Target: Carrier domain-containing protein from Bacteria (the sequence may be a single domain of it).

Target sequence: MAISSETENRVLRVIAANVAEIMPNVDASAVSIDGRLADYGCNSIDRADIVWKTLEDLQLEIPVVEFSGVSDIRGLTELLCRHLEAR

Starting nanobody (VHH), numbered sequentially along the chain: QVQLQESGGGLVQPGGSLRLSCAASGFTFSDSYMSWVRQAPGEGREWVSYINSNGGRKYYARSVKGRFTIARDNVKNTLYLLMDSLKSDDTAVYYCARVNLEDLEGLPFDHWGQGTQVTVSS

Backbone model:
Amino acid sequence: MAISSETENRVLRVIAANVAEIMPNVDASAVSIDGRLADYGCNSIDRADIVWKTLEDLQLEIPVVEFSGVSDIRGLTELLCRHLEAR
Amino acid sequence: QVQLQESGGGLVQPGGSLRLSCAASGFTFSDSYMSWVRQAPGEGREWVSYINSNGGRKYYARSVKGRFTIARDNVKNTLYLLMDSLKSDDTAVYYCARVNLEDLEGLPFDHWGQGTQVTVSS
């Protein structure tokens, strides 16, 4: 089943809010699905905080192996959307 | 070399409580980000909880939020998981894992303990 644009927008909104919370110099509206967290000044510590906070916010439980190779915001968004839609 | 050693598992009745410990050595524990991950029989490894280096940020999987508490003692280099209101679905091997902060395109954890068994049965 294709990922709905509503689910994609919800996930991106949560990611963007968490980027802005952890990176106070970043406005949530500036976060693009086509970007990388590093583009917003996130180091590896910031990225870990953002990813795990996003999992908690979305109430997701994702097998650890599925995170391999997730390197940008689009990849993270698509992974999270697949699990939200599979509920 | 990095070493993580879990303890505190056992057999417990539904509704019971356990405290898991993970002794860390071979790295600067106070700089690390840590997680508990579990694996039920026949299943993949599933993250349970996450804690940043000073304990100021803690996150939980939906299935354990409100029942489990992650904690750390950076003086004793020990990670904890306090488990309350245990259910049969919590039966698993529980692993202490160090979050991979150096290779973001690799696996999310770069070192694992040997695991401790938690069995919840009536």
């Amino acid at each position: 089943m294709a990922i709905s644009s509503e689910t994609e927008n919800r996930v991106l909104r949560v990611i963007a809010a968490n980027v802005a919370e952890i990176m106070p110099n970043v406005d949530a509206s500036a976060v693009s699905i086509d970007g990388r967290l590093a583009d917003y000044g996130c180091n590896s510590i910031d990225r870990a905080d953002i990813v795990w906070k996003t999992l908690e916010d979305l109430q997701l439980e994702i097998p650890v192996v599925e995170f391999s190779g997730v390197s940008d915001i689009r990849g993270l968004t698509e992974l999270l959307c697949r699990h939200l839609e599979a509920r | 070399q990095v070493q993580l050693q879990e303890s505190g598992g056992g057999l417990v009745q539904p509704g019971g409580s356990l405290r898991l410990s993970c002794a860390a050595s071979g790295f600067t524990f106070s700089d690390s980000y840590m997680s508990w991950v579990r694996q039920a029989p026949g299943e993949g490894r599933e993250w349970v909880s996450y804690i940043n280096s000073n304990g100021g940020r803690k996150y939980y999987a939906r299935s354990v939020k409100g029942r489990f508490t992650i904690a750390r003692d950076n003086v004793k280099n020990t990670l904890y998981l306090l488990m309350d209101s245990l259910k049969s679905d919590d039966t698993a091997v529980y692993y202490c894992a160090r979050v991979n902060l150096e290779d973001l395109e690799g696996l999310p954890f770069d070192h694992w303990g040997q695991g401790t068994q938690v069995t919840v049965s009536s």

All structures and binding outcomes described here were computed, not measured.

## Variant 1: F109L

F109L in the binder's CDR3: predicted binding went down against the starting design, which remained the reference. Neither the aromatic nor the aliphatic form could be placed reliably on the target, so contacts offered no explanation.

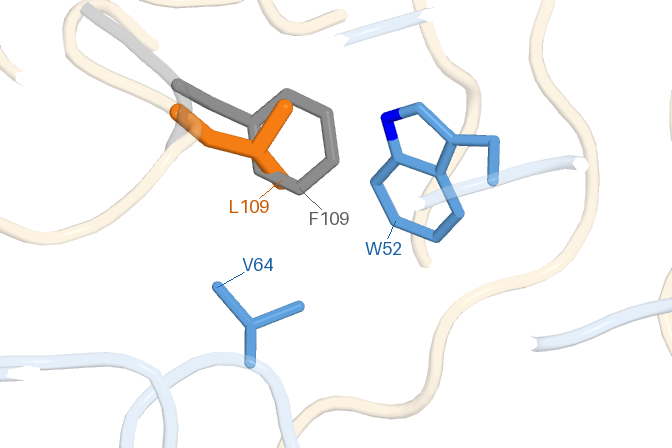
F109L near target W52 and V64, with the old side chain gray, the new one orange and target residues blue. Throughout, dashed lines are the polar contacts of just the one model drawn; the description keeps to bonds found in a majority of the models.

## Variant 2: Y59M

The Y59M variant was predicted to perform worse than the reference. A flexible thioether replaced a phenol in CDR2, but the binding mode stayed uncertain, as did the cause of the drop.

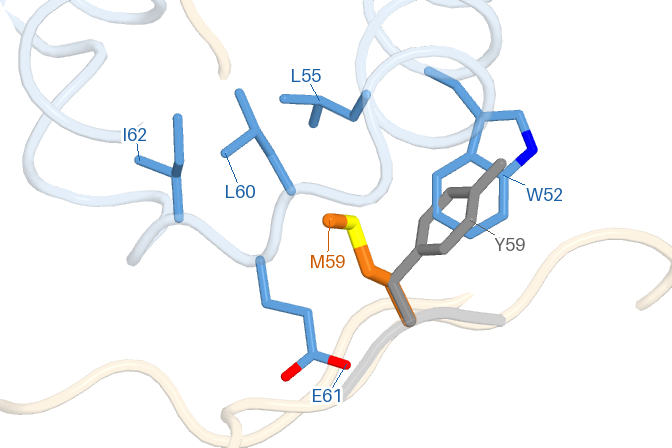
Y59M near target W52, L55 and L60, with the old binder overlaid on the new pose.

## Variant 3: L101M/L107G

L101M/L107G was a large predicted improvement and became the reference. The binder now had a defined position on the target. Its M101 made backbone hydrogen bonds to target S44 and R47 and packed against both, along with A48, V51 and W52. Binder G107 only grazed target S68.

Unbranched methionine may have fitted this partly hydrophobic helical surface better, while glycine may have let CDR3 bend into place. Neither change was tested alone.

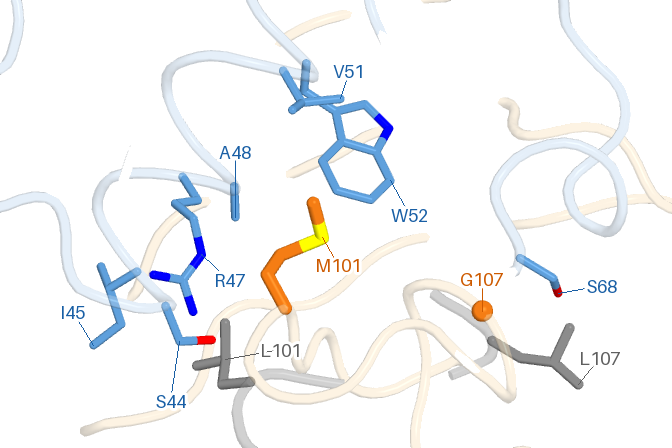
L101M/L107G with target S44, R47, A48, V51, W52 and S68.

## Variant 4: L104R/D110E

The L104R/D110E form was modelled as far worse than the reference, with no dependable binding mode. Binder L104 had shared a backbone-to-backbone hydrogen bond with target G69, while D110 had no stable contact. Arginine can make the same backbone bond, so the harm may have come through charge or the shape of CDR3.

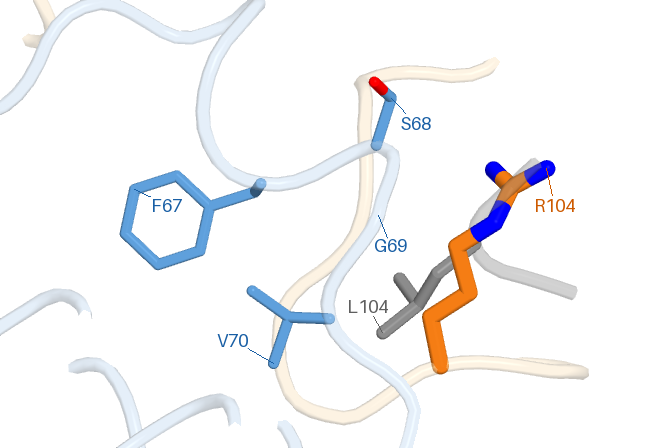
L104R beside target F67, S68, G69 and V70.

## Variant 5: L104R/E105L

In the prediction, L104R/E105L appeared to compromise binding severely. Neither new residue held a contact, removing the bond to target G69 and binder E105's light touch on target S68 and G69. Binder M101 gained packing on target I45 but lost its backbone bond to R47, and binder R57 lost its salt bridge to target E21. These scattered losses suggested a shift beyond the loop itself.

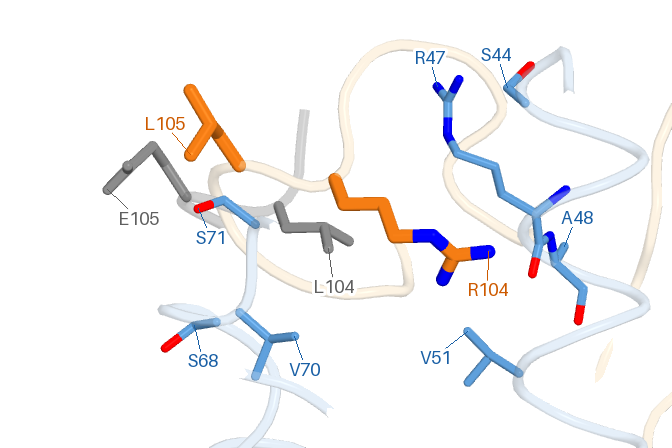
L104R/E105L with target R47, S68, V70 and S71.

## Variant 6: Y59S

Y59S in CDR2: predicted binding fell far below the reference. Tyrosine had lain against target W52, K53 and E56, whereas serine offered only a hydrogen bond to E56. Binder W47, R57 and Y60 also lost polar links to target L60, E21 and E56, respectively. The broad ring probably helped seat this whole region on the target helix.

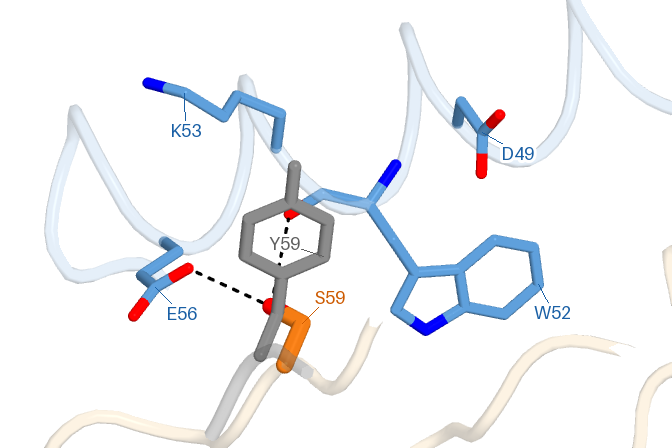
Y59S facing target D49, W52, K53 and E56.

## Variant 7: Y33S

The Y33S variant was predicted to perform better than the reference and replaced it. The CDR1 tyrosine had packed against target I45, while serine only brushed I45 and D49. Binder Y50 gained packing on target D49, and a like-charge approach between binder R62 and target R87 disappeared, though contacts with target V64 and S44 were lost. The smaller side chain may have allowed neighbouring residues to settle more favorably.

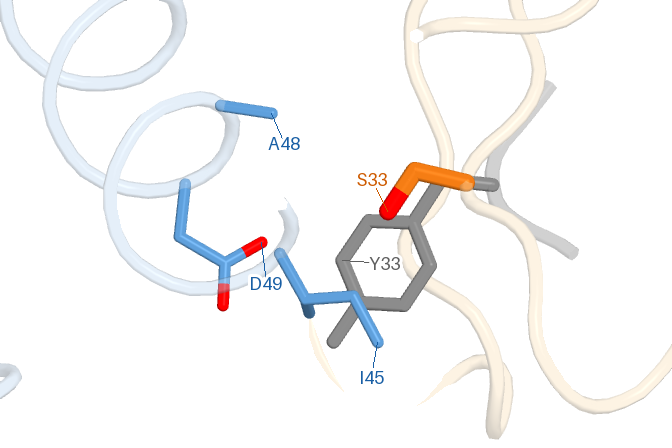
Y33S next to target I45, A48 and D49.

## Variant 8: M101F/E105P

M101F/E105P was a large computed regression from the reference. Phenylalanine still packed against target A48, V51 and W52 and reached F67, but the backbone bonds to S44 and R47 were gone. Binder R45 also lost its backbone pairing with target V64. The rigid ring may have displaced CDR3, or proline, which hardly met target S68, may have constrained it.

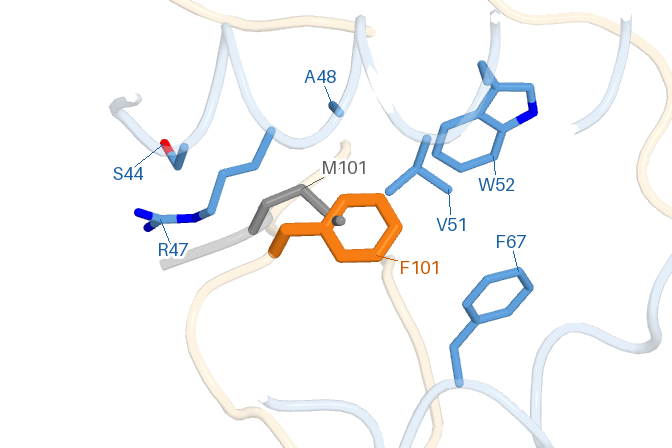
M101F among target S44, R47, W52 and F67.

## Variant 9: M101L/E105L

The M101L/E105L form was predicted to bind far worse than the reference. Restoring leucine at binder position 101 kept most of the packing but not the backbone bonds to target S44 and R47. Binder L105 only skimmed target S68. This again suggested that hydrophobic contact alone was insufficient at 101, although both replacements of methionine also came with the loss of binder E105.

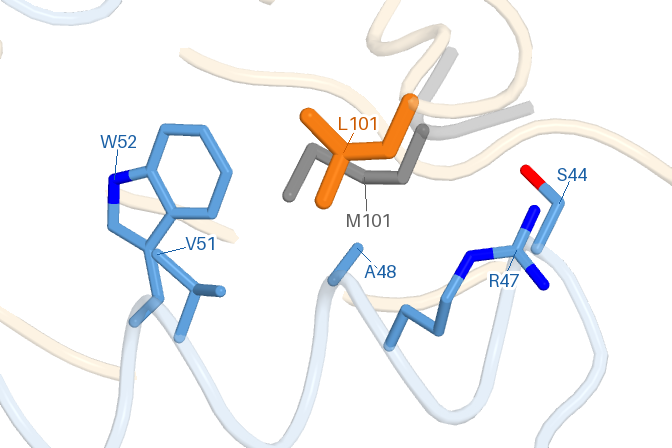
M101L with target S44, R47, A48, V51 and W52.

## Variant 10: S33M/L104K

In the model, S33M/L104K appeared to weaken binding greatly. Methionine added packing on target I45 and A48, but lysine lost leucine's faint contacts along target F67 to V70. Binder M101 also lost its backbone bond to target S44. Renewed bulk in CDR1, a positive charge in CDR3, or both could have been responsible.

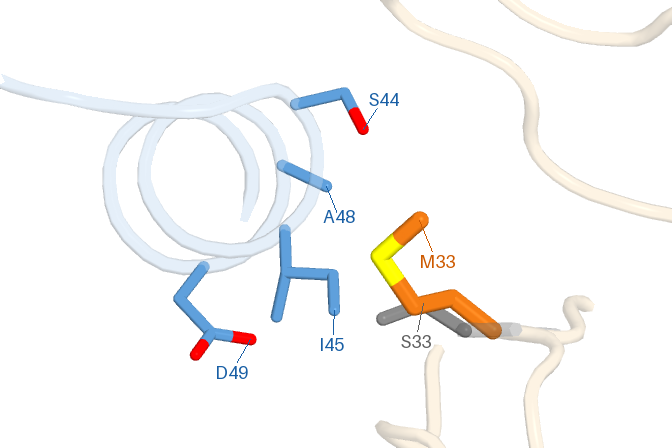
S33M near target S44, I45, A48 and D49.

## Variant 11: D31W

D31W in CDR1: predicted binding was about flat, and the reference was kept. Tryptophan, like aspartate, scarcely reached target I45, and added packing between binder V37 and target V64 brought no clear benefit. The position probably lay too far out for a large ring to help.

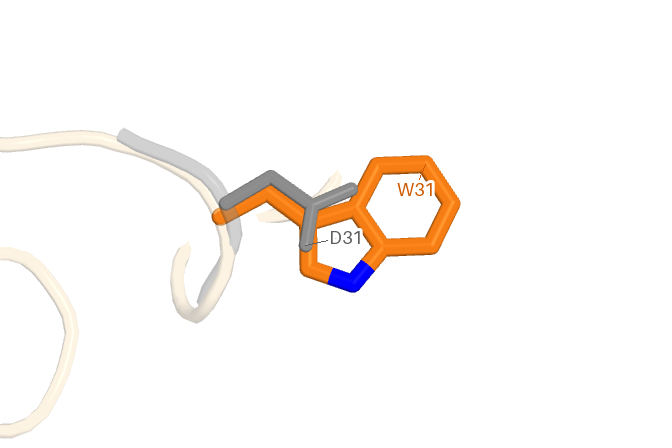
D31W, with no target residue near enough to draw.

## Variant 12: L104N/E105R

The L104N/E105R variant was computed to perform worse than the reference. Asparagine grazed target R47 and S71 instead of F67 to V70, and arginine found no lasting partner. Binder V99 lost packing on target W52, as did binder M101 on target S44 and R47. Despite their sparse contacts, the two replaced residues may have helped position the rest of CDR3.

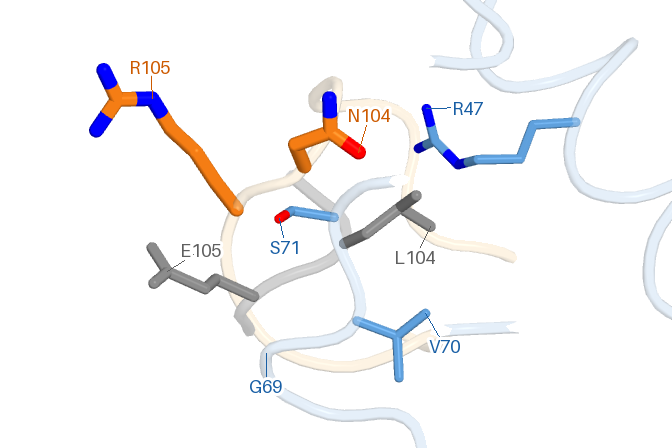
L104N/E105R with target R47, G69, V70 and S71.

## Variant 13: N52K/V99F

N52K/V99F was a steep predicted regression, leaving the binder's placement uncertain. Binder N52 in CDR2 had lightly touched target D49, and binder V99 in CDR3 had packed against target W52. Either larger side chain could have crowded the interface, even with an acidic partner potentially available to the lysine.

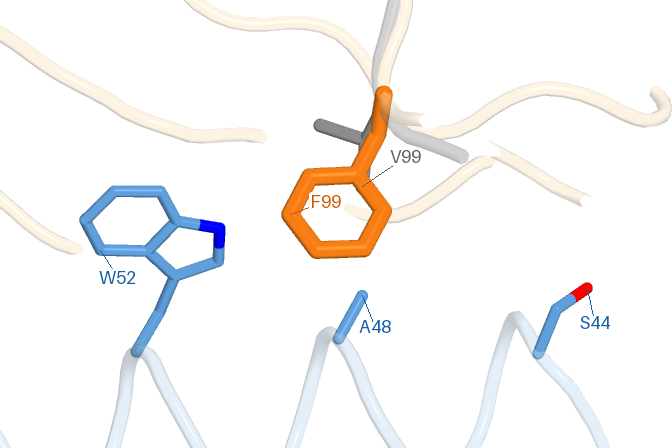
V99F near target S44, A48 and W52.

## Variant 14: V99I/F109Y

The V99I/F109Y form was predicted to perform better and became the reference. Both CDR3 positions kept their partners: binder I99 against target W52, and binder Y109 against target W52 and V64. Binder R45 gained packing on target V64, while binder M101 lost it on target V51. An extra carbon and a hydroxyl may have refined the fit, but the contacts did not show which mattered.

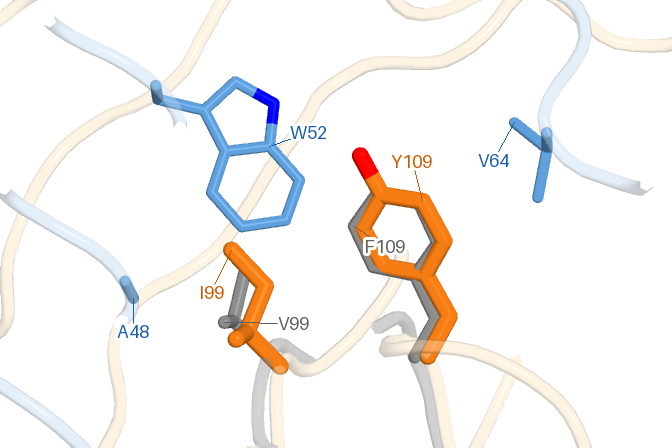
V99I/F109Y with target A48, W52 and V64.

## Variant 15: R57L

In the prediction, R57L appeared to reduce binding sharply. The CDR2 arginine had formed salt bridges with target E21 and D49 and packed against I22 and D49. Leucine kept only the D49 packing, and binder R45 lost its hold on target V64. This acidic patch likely needed a long, positively charged side chain.

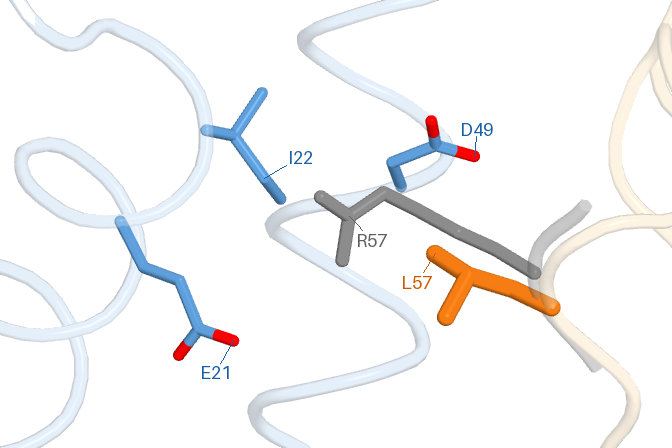
R57L facing target E21, I22 and D49.

## Variant 16: R57M/E102R

R57M/E102R on the binder: predicted binding dropped far below the reference. Methionine packed against target D49 and K53 but could not replace the salt bridges. Binder E102 had packed against target S44 and paired with R47, whereas arginine there made no stable contact, perhaps through charge repulsion. Both changes removed ion pairs, so their shares of the loss were unclear.

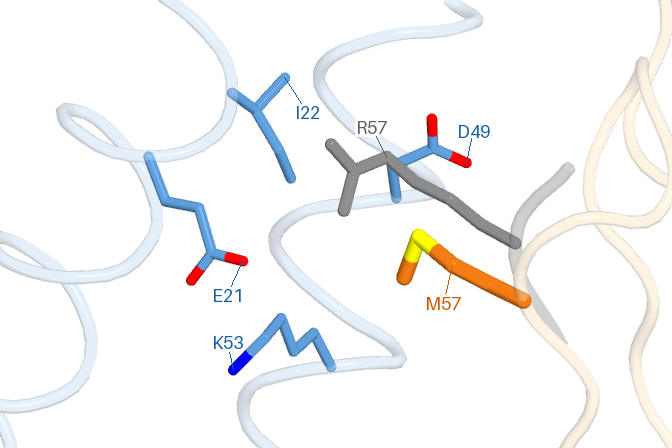
R57M with target E21, I22, D49 and K53.

## Final design

The best design was variant 14, carrying Y33S/V99I/L101M/L107G/F109Y. It had a confidently modelled interface and was predicted to bind far better than the start.

Final sequence: QVQLQESGGGLVQPGGSLRLSCAASGFTFSDSSMSWVRQAPGEGREWVSYINSNGGRKYYARSVKGRFTIARDNVKNTLYLLMDSLKSDDTAVYYCARINMEDLEGGPYDHWGQGTQVTVSS

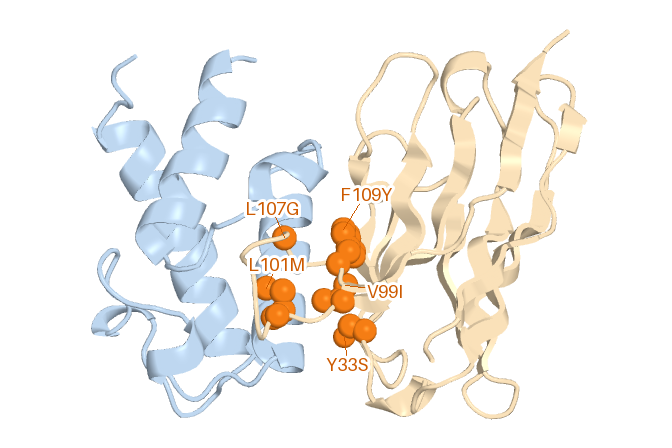
The final complex, with the target pale blue, the binder pale orange and side chains that differ from the start as orange spheres.

## What the predictions favored

The predictions favored aromatic and hydrophobic packing around target W52, supplied by binder W47, Y50, Y59, I99, P108 and Y109. Complementary charges flanked this core: binder R57 met target E21 and D49, binder E102 met target R47, and binder K65 met target E56. The framework also contributed, with binder R45 and W112 holding target V64, and binder R62 and S63 hydrogen bonding to target E61.

In CDR3, the preferred combination was methionine at 101, leucine at 104, glutamate at 105 and glycine at 107, with the loop's backbone bonded to target S44, R47 and G69. These positions were only changed in pairs, so their individual roles remained inferences. In CDR1, a small serine was favored at 33, while added bulk at 31 made little difference.

On the binder, the predictions argued against removing the charge at 57 or the ring at 59. Paired changes also cautioned against leucine or phenylalanine at 101, charge reversal at 102, polar or basic residues at 104, replacing E105, and enlarging 52 and 99 together.